User: The target is Immunity protein 22 from a Chitinophagaceae bacterium, possibly just one domain of it.

Target sequence: MTQLSAFWLARFDNEQDLINYIEYHHDAAGNATCPFDAALGGHGYDADYLECVYTDPEDLVHETGDFSYAEHFGAALQEKVQAIGGEWNTLLMLTARKGAYNDFLFGAEPAESPAPHLRFVESFVYEVTEQEDGIN

Starting nanobody, numbered sequentially: QVQLVESGGGLVQAGGSLRLSCAASGSPISKYLIGWYRQAPGKQRELVAAIKRDGSINYADSVKGRFTLSRDNAKNTVYLQMNSLKPEDTAVYYCNVGRRVLYWGQGTQVTVSS

Backbone model:
Amino acid sequence: MTQLSAFWLARFDNEQDLINYIEYHHDAAGNATCPFDAALGGHGYDADYLECVYTDPEDLVHETGDFSYAEHFGAALQEKVQAIGGEWNTLLMLTARKGAYNDFLFGAEPAESPAPHLRFVESFVYEVTEQEDGIN
Amino acid sequence: QVQLVESGGGLVQAGGSLRLSCAASGSPISKYLIGWYRQAPGKQRELVAAIKRDGSINYADSVKGRFTLSRDNAKNTVYLQMNSLKPEDTAVYYCNVGRRVLYWGQGTQVTVSS
């Protein structure tokens, strides 16, 4: 089964700003809105498949191996995060499965934004086996 | 999508023991960093212990030496063995994927009486 993990670096002044960025809120008209979803094109991502780490910039590169399915991408992700450099304190991951959850990520150009400072890193595409997925 | 259900909470006297279970379905629990968290009334949720995908474990200082985290991949379950319980361990205990910040289960209540 084809799966994708997309990654962004970001910088927030505090953890609450990160939560406000990724959590859906209702506006005055009652519409559910989320700044991160808007940055991705408003598709309505499934937050069950959102993972993030918020930490000191010097520690962020050491967190790349602890994301779900990191056996498929962790070393490559670490190299890319190191090569980008800078003062990033946040790493965001969305996971998609072809023809299932967050499928829009397979065809989309990932968003970048100056506010918050959102930098696309990479989308890693990999195959997941029945044994690896726990399905017999 | 992995589903996690906490169980094993209860009422226990100080000095007693409980074992909490975090049972996973829909995906192998070994694919995830799994954390146990607790929240006492009026306090923020705090990390208690976490098991990484490679099996390495971290504990909060307040529980080191008293709590033991383990993973049973055959049962798709993570266990938190809590020994030498204190009244300040009273809280609702949650397990979660360690980097998932927006979803929490119902938790399991642990109450330690003096």

Advisor: All structures and binding outcomes here are computational predictions, not measurements.

User: The first trial is Y103F. The binder's Tyr103 rests against target Asp48. What happens?

Advisor: The mutation is predicted to be neutral, so the starting design remains the current lead. Phe103 touches target Ala47 and Asp48, suggesting the hydroxyl is dispensable.

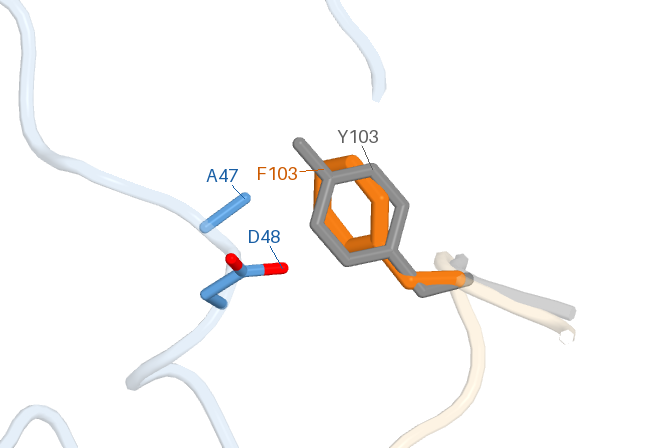
Y103F beside target Ala47 and Asp48, with the old side chain gray, the new one orange and target residues blue. Each close-up shows one of several predicted models, with close polar atoms joined by dashes; the text counts only contacts that most of the models share.

User: What about K52R with R99G? Lys52 forms a salt bridge with target Asp66. Arg99 pairs with target Glu63 and Asp66 and hydrogen-bonds to the Cys52 backbone.

Advisor: The pair is predicted to bind worse, with no reliable pose, and is dropped. Arg52 preserves the positive charge, so losing Arg99's salt bridges is the likelier cause.

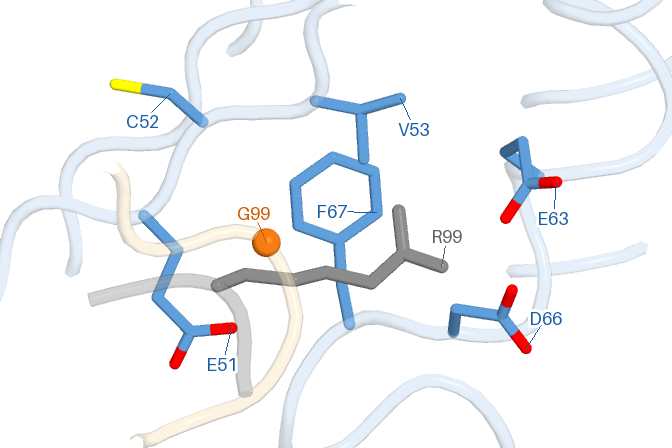
R99G near target Cys52, Glu63 and Asp66.

User: And Y32H? Tyr32, in CDR1, lies against target Ser68.

Advisor: The modelled interaction gets much stronger, making this the current lead. His32 hydrogen-bonds to target Ser68 and touches Tyr69, while the binder's Ser27 and Lys31 gain hydrogen bonds to that tyrosine. The smaller, polar ring probably lets CDR1 settle closer.

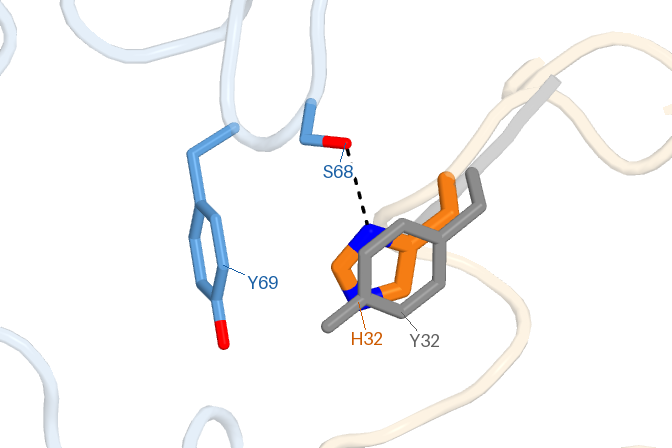
Y32H with target Ser68 and Tyr69.

User: Next come S27G, K31S and K52R. Ser27 and Lys31 bond to target Tyr69, Lys31 also pairs with Glu71 and Glu132, and Lys52 pairs with Asp66.

Advisor: Together they are predicted to improve binding, and all are carried forward. The pose shifts, and Gly27 makes little contact. Ser31 keeps the backbone bond to target Tyr69 and hydrogen-bonds to Glu71, while Arg52 retains the Asp66 salt bridge. A compact residue may suit position 31, but no mutation can be credited alone.

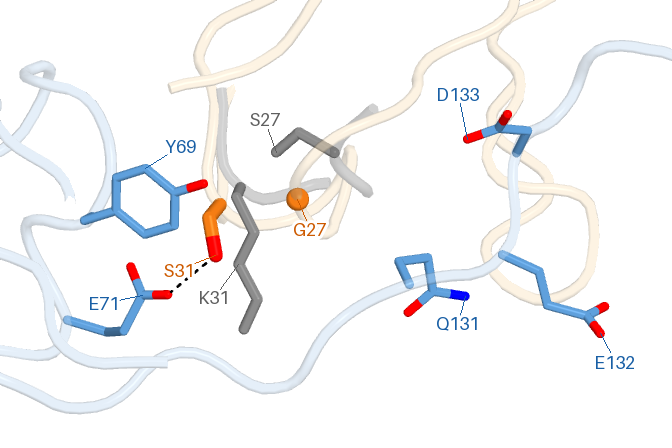
K31S and S27G near target Tyr69, Glu71 and Glu132.

User: How about S31D, H32Y and V101S? Ser31 and His32 hold target Ser68, Tyr69 and Glu71, and Val101 touches target Cys52.

Advisor: This scores far below the current lead and yields no dependable pose. Asp31 may repel target Glu71, Tyr32 reverses the earlier gain, and Ser101 gives up nonpolar surface.

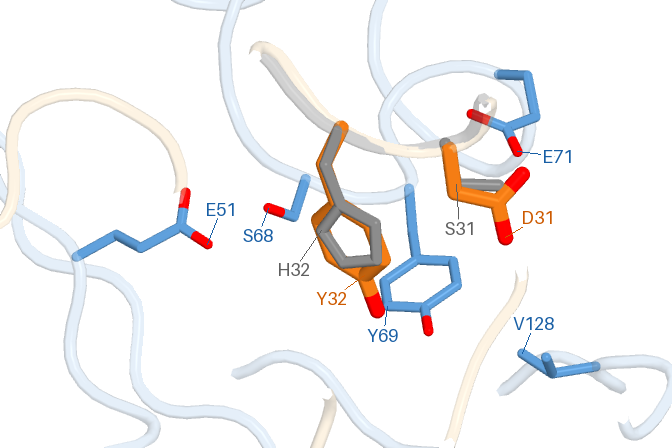
S31D and H32Y laid onto the earlier pose, near target Ser68, Tyr69 and Glu71.

User: What of S31I, L33I and Y103G? Ser31 bonds to target Tyr69 and Glu71, Leu33 grazes Asp66, and Tyr103 contacts Asp48.

Advisor: They are predicted to impair binding severely, leaving the pose uncertain. The isoleucine side chain at 31 cannot hydrogen-bond and Gly103 has no ring to pack, so either could contribute.

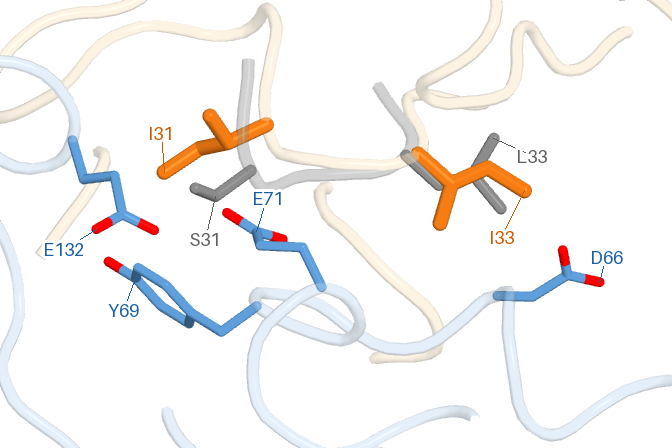
S31I and L33I near target Asp66, Tyr69 and Glu71.

User: Then R53W and S56T, in CDR2? Arg53 bonds to the target's Gly65 backbone, touches Ala70 and pairs with Glu71. Ser56 has no stable contact.

Advisor: The variant is predicted to bind better and becomes the current lead. Trp53 lies against target Ala70 and Glu71, while Thr56 stays unengaged. In the shifted pose, Arg52 reaches target His62 and Gly65, and Arg99 gains a backbone bond to Glu51. Broad ring packing may outweigh the lost salt bridge.

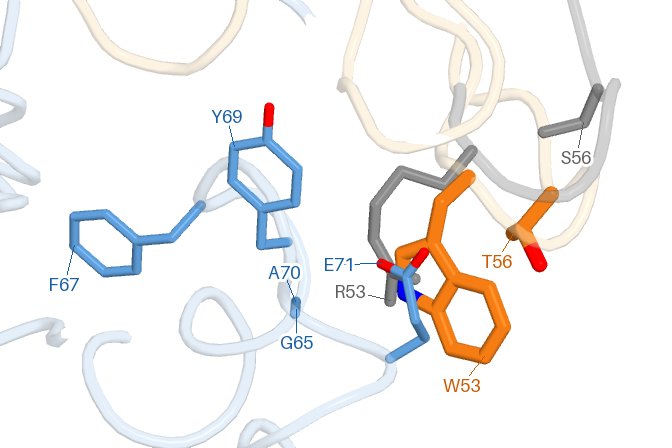
R53W and S56T, with target Gly65, Ala70 and Glu71.

User: What do L33F, G98L and R100H do? Leu33 touches target Asp66, while Gly98 and Arg100 only skim the area around target Glu51.

Advisor: The modelled interaction gets weaker. Phe33 adds contact with target Phe67, Leu98 meets Asp66, and His100 stays peripheral. However, Arg52 loses target His62 and Gly65, and Trp53 loses Ala70, so the added bulk may displace CDR2.

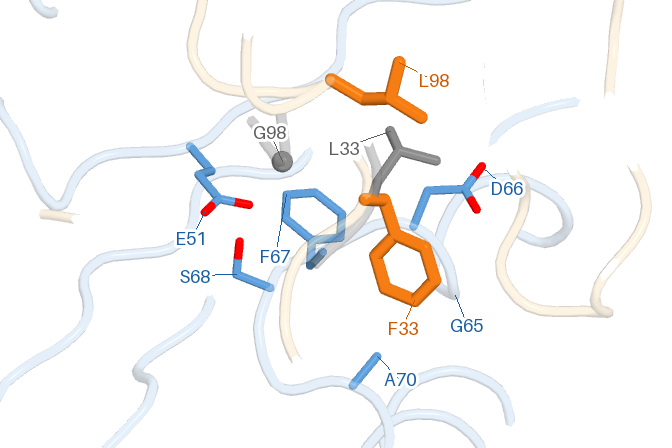
L33F and G98L near target Glu51, Asp66 and Phe67.

User: And G27S with L102I? Gly27 just brushes target Gly134. Leu102 sits against Ile19, Ile22 and Glu23 on and beside a target helix.

Advisor: The combination is predicted to be deleterious. Ser27 regains its hydrogen bond to target Tyr69, but Ile102 loses Ile19. Branching nearer the backbone may shorten its reach across this hydrophobic patch.

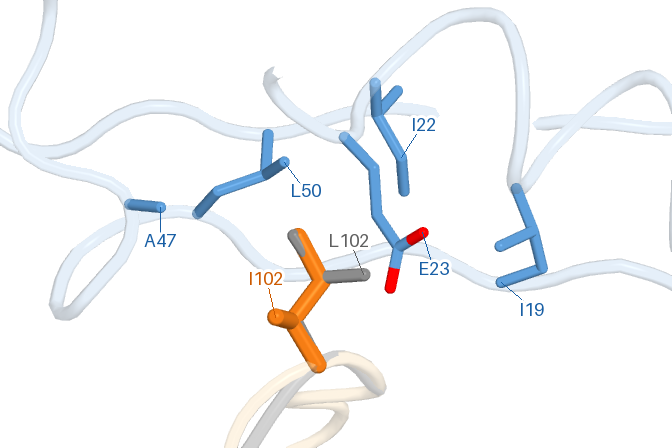
L102I with target Ile19, Ile22 and Glu23.

User: What about W53R alone, replacing the ring that covers target Ala70 and Glu71?

Advisor: It scores below the current lead. Arg53 recovers its bonds to target Gly65 and Glu71, but the pose shifts, costing Arg52 its His62 and Gly65 contacts and Arg99 its backbone bond to Glu51. Since Thr56 is still present, this points to tryptophan as the source of the earlier gain.

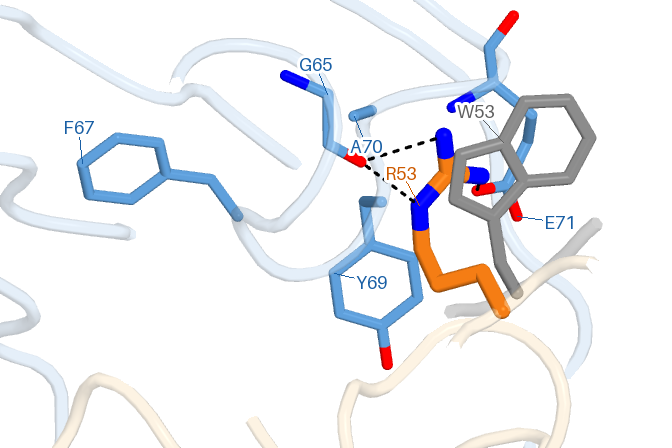
W53R with target Gly65, Ala70 and Glu71.

User: Suppose H32Y, R52F and W53R come together? His32 holds target Ser68 and Tyr69, Arg52 engages His62, Gly65 and Asp66, and Trp53 covers Ala70 and Glu71.

Advisor: That design is predicted to bind far worse, and no convincing pose emerges. Two favorable residues are reverted, and Phe52 cannot form a salt bridge with target Asp66.

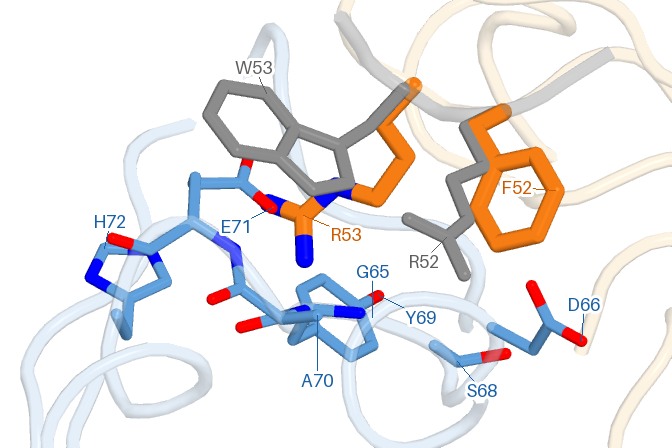
W53R and R52F laid onto the earlier pose, near target Asp66, Ala70 and Glu71.

User: How do G27K and Y103L fare? Gly27 is near target Gly134, and Tyr103 spans Ala47 and Asp48.

Advisor: They score far below the current lead. Lys27 touches target Asp133 without a salt bridge, Leu103 keeps only Asp48, and Val101 loses target Ile19. Removing the ring may loosen CDR3, though these small changes hardly explain so large a drop.

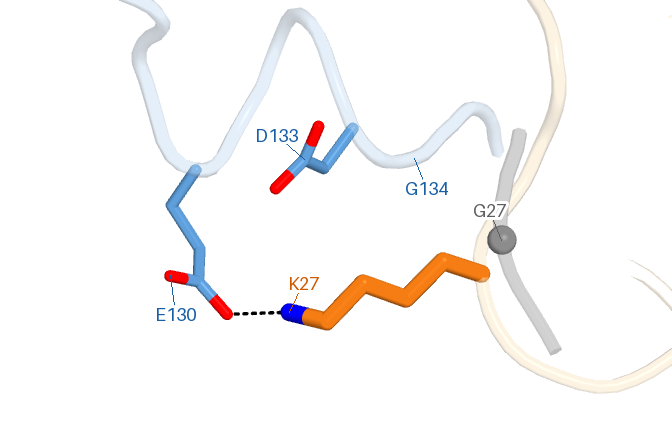
G27K near target Glu130, Asp133 and Gly134.

User: And V101G with Y103V? Val101 nestles against target Ile19 and Cys52, and Tyr103 against Ala47 and Asp48.

Advisor: The modelled interaction becomes much weaker. Gly101 makes no lasting contact, Val103 scarcely reaches target Asp48, and neighboring Leu102 loses Ile19. Shrinking both side chains probably undermines CDR3's hydrophobic packing.

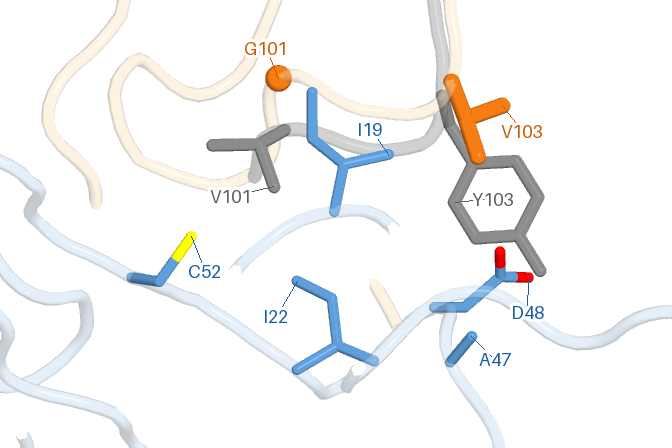
V101G and Y103V with target Ile19, Ala47, Asp48 and Cys52.

User: What about H32Y with R99G? His32 bonds to target Ser68. Arg99 runs along the target strand at Glu51 to Val53 and pairs with Glu63 and Asp66.

Advisor: These mutations are predicted to be strongly deleterious. Tyr32 still packs but lacks the hydrogen bond, and Gly99 keeps only the backbone bond to target Cys52. The lost salt bridges probably add to the cost of reverting His32.

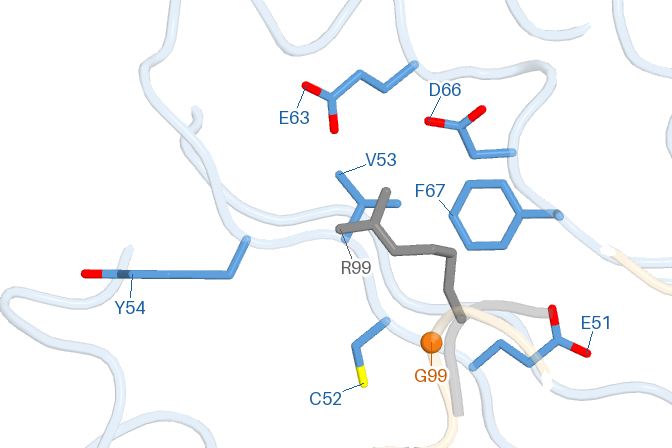
R99G with target Glu51, Cys52, Glu63 and Asp66.

User: Next are S30W, R99Y and R100K. Ser30 grazes target Gln131, Arg99 pairs with Glu63 and Asp66, and Arg100 lightly touches Asp48, Leu50 and Glu51.

Advisor: Predicted binding is far worse, with no trustworthy pose. Tyr99 brings no positive charge to the acidic pair, a plausible cause, although bulky Trp30 could also interfere.

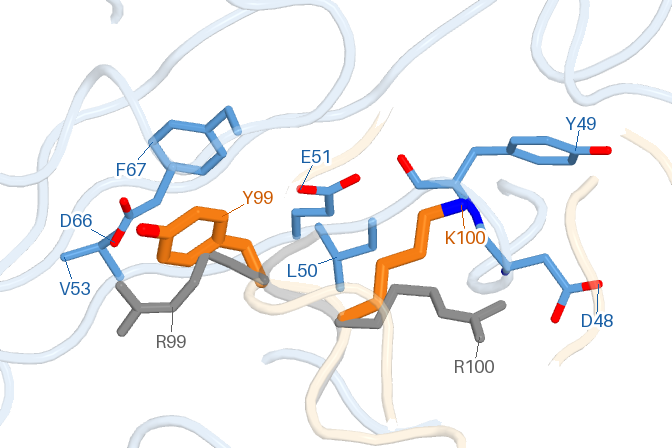
R99Y and R100K laid onto the earlier pose, near target Asp48, Glu51 and Asp66.

User: What about G27R, S31R and R52N? Gly27 skims target Gly134, Ser31 bonds to Tyr69 and Glu71, and Arg52 pairs with Asp66.

Advisor: The set is predicted to impair binding greatly, and the pose is unresolved. Asn52 gives up the salt bridge, and the new arginines may crowd CDR1 despite the acidic target residues nearby.

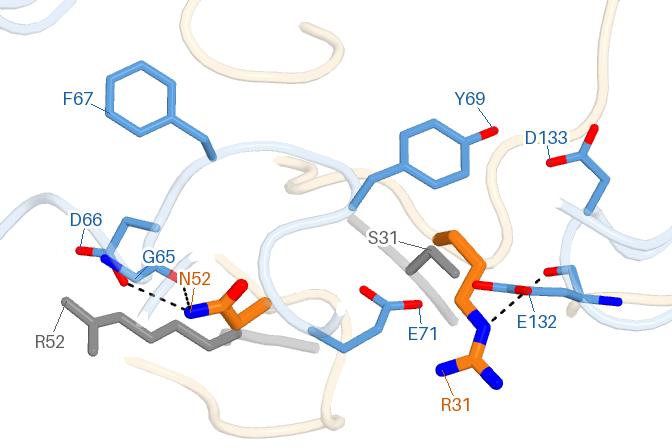
S31R and R52N near target Asp66, Tyr69 and Glu71.

User: And S31D, H32Y and W53R? The existing residues together contact target Ser68 through Glu71.

Advisor: This scores far below the current lead, without a credible pose. Both reversions are unfavorable in single-mutation comparisons, and Asp31 would put a negative charge beside target Glu71.

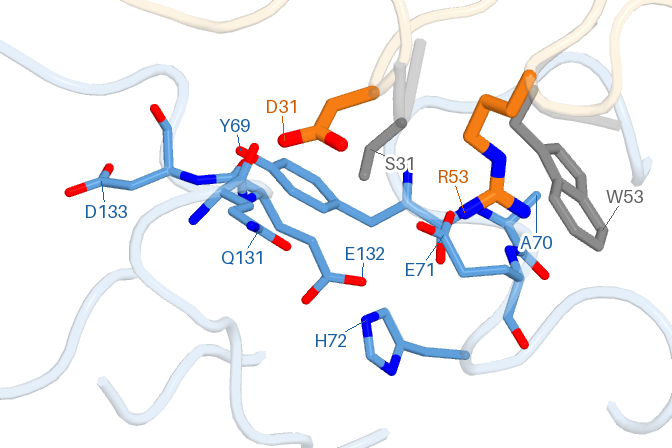
W53R and S31D laid onto the earlier pose, near target Tyr69, Ala70 and Glu71.

User: Which design is best overall, and what does this target want?

Advisor: The best carries S27G, K31S, Y32H, K52R, R53W and S56T. It is predicted to bind far better than the start, with a confidently modelled interface.

Final sequence: QVQLVESGGGLVQAGGSLRLSCAASGGPISSHLIGWYRQAPGKQRELVAAIRWDGTINYADSVKGRFTLSRDNAKNTVYLQMNSLKPEDTAVYYCNVGRRVLYWGQGTQVTVSS

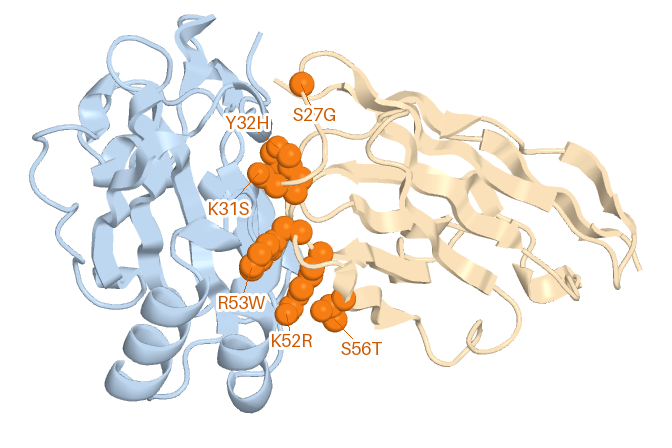
The final complex, with the target pale blue, the binder pale orange and side chains that differ from the start as orange spheres.

The predictions favor a close fit to the target loop from Ser68 to Glu71. The clearest evidence supports binder His32, hydrogen-bonding to Ser68, and Trp53, covering Ala70 and Glu71. A small polar residue at 31 also appears to suit this loop.

They also favor positive charge at binder positions 52 and 99, facing target Asp66 and Glu63, with the backbone at 99 bonded to the target's Glu51–Cys52 strand. Binder Val101 and Leu102 supply hydrophobic packing around target Ile19, Ile22 and Cys52, and either Tyr or Phe serves at 103.

The predictions disfavor Tyr32 and Arg53. More tentatively, since these mutations come in groups, they argue against acidic or large residues at 31, extra bulk at 33 and 98, uncharged residues at 52 or 99, and smaller side chains at 101 and 103.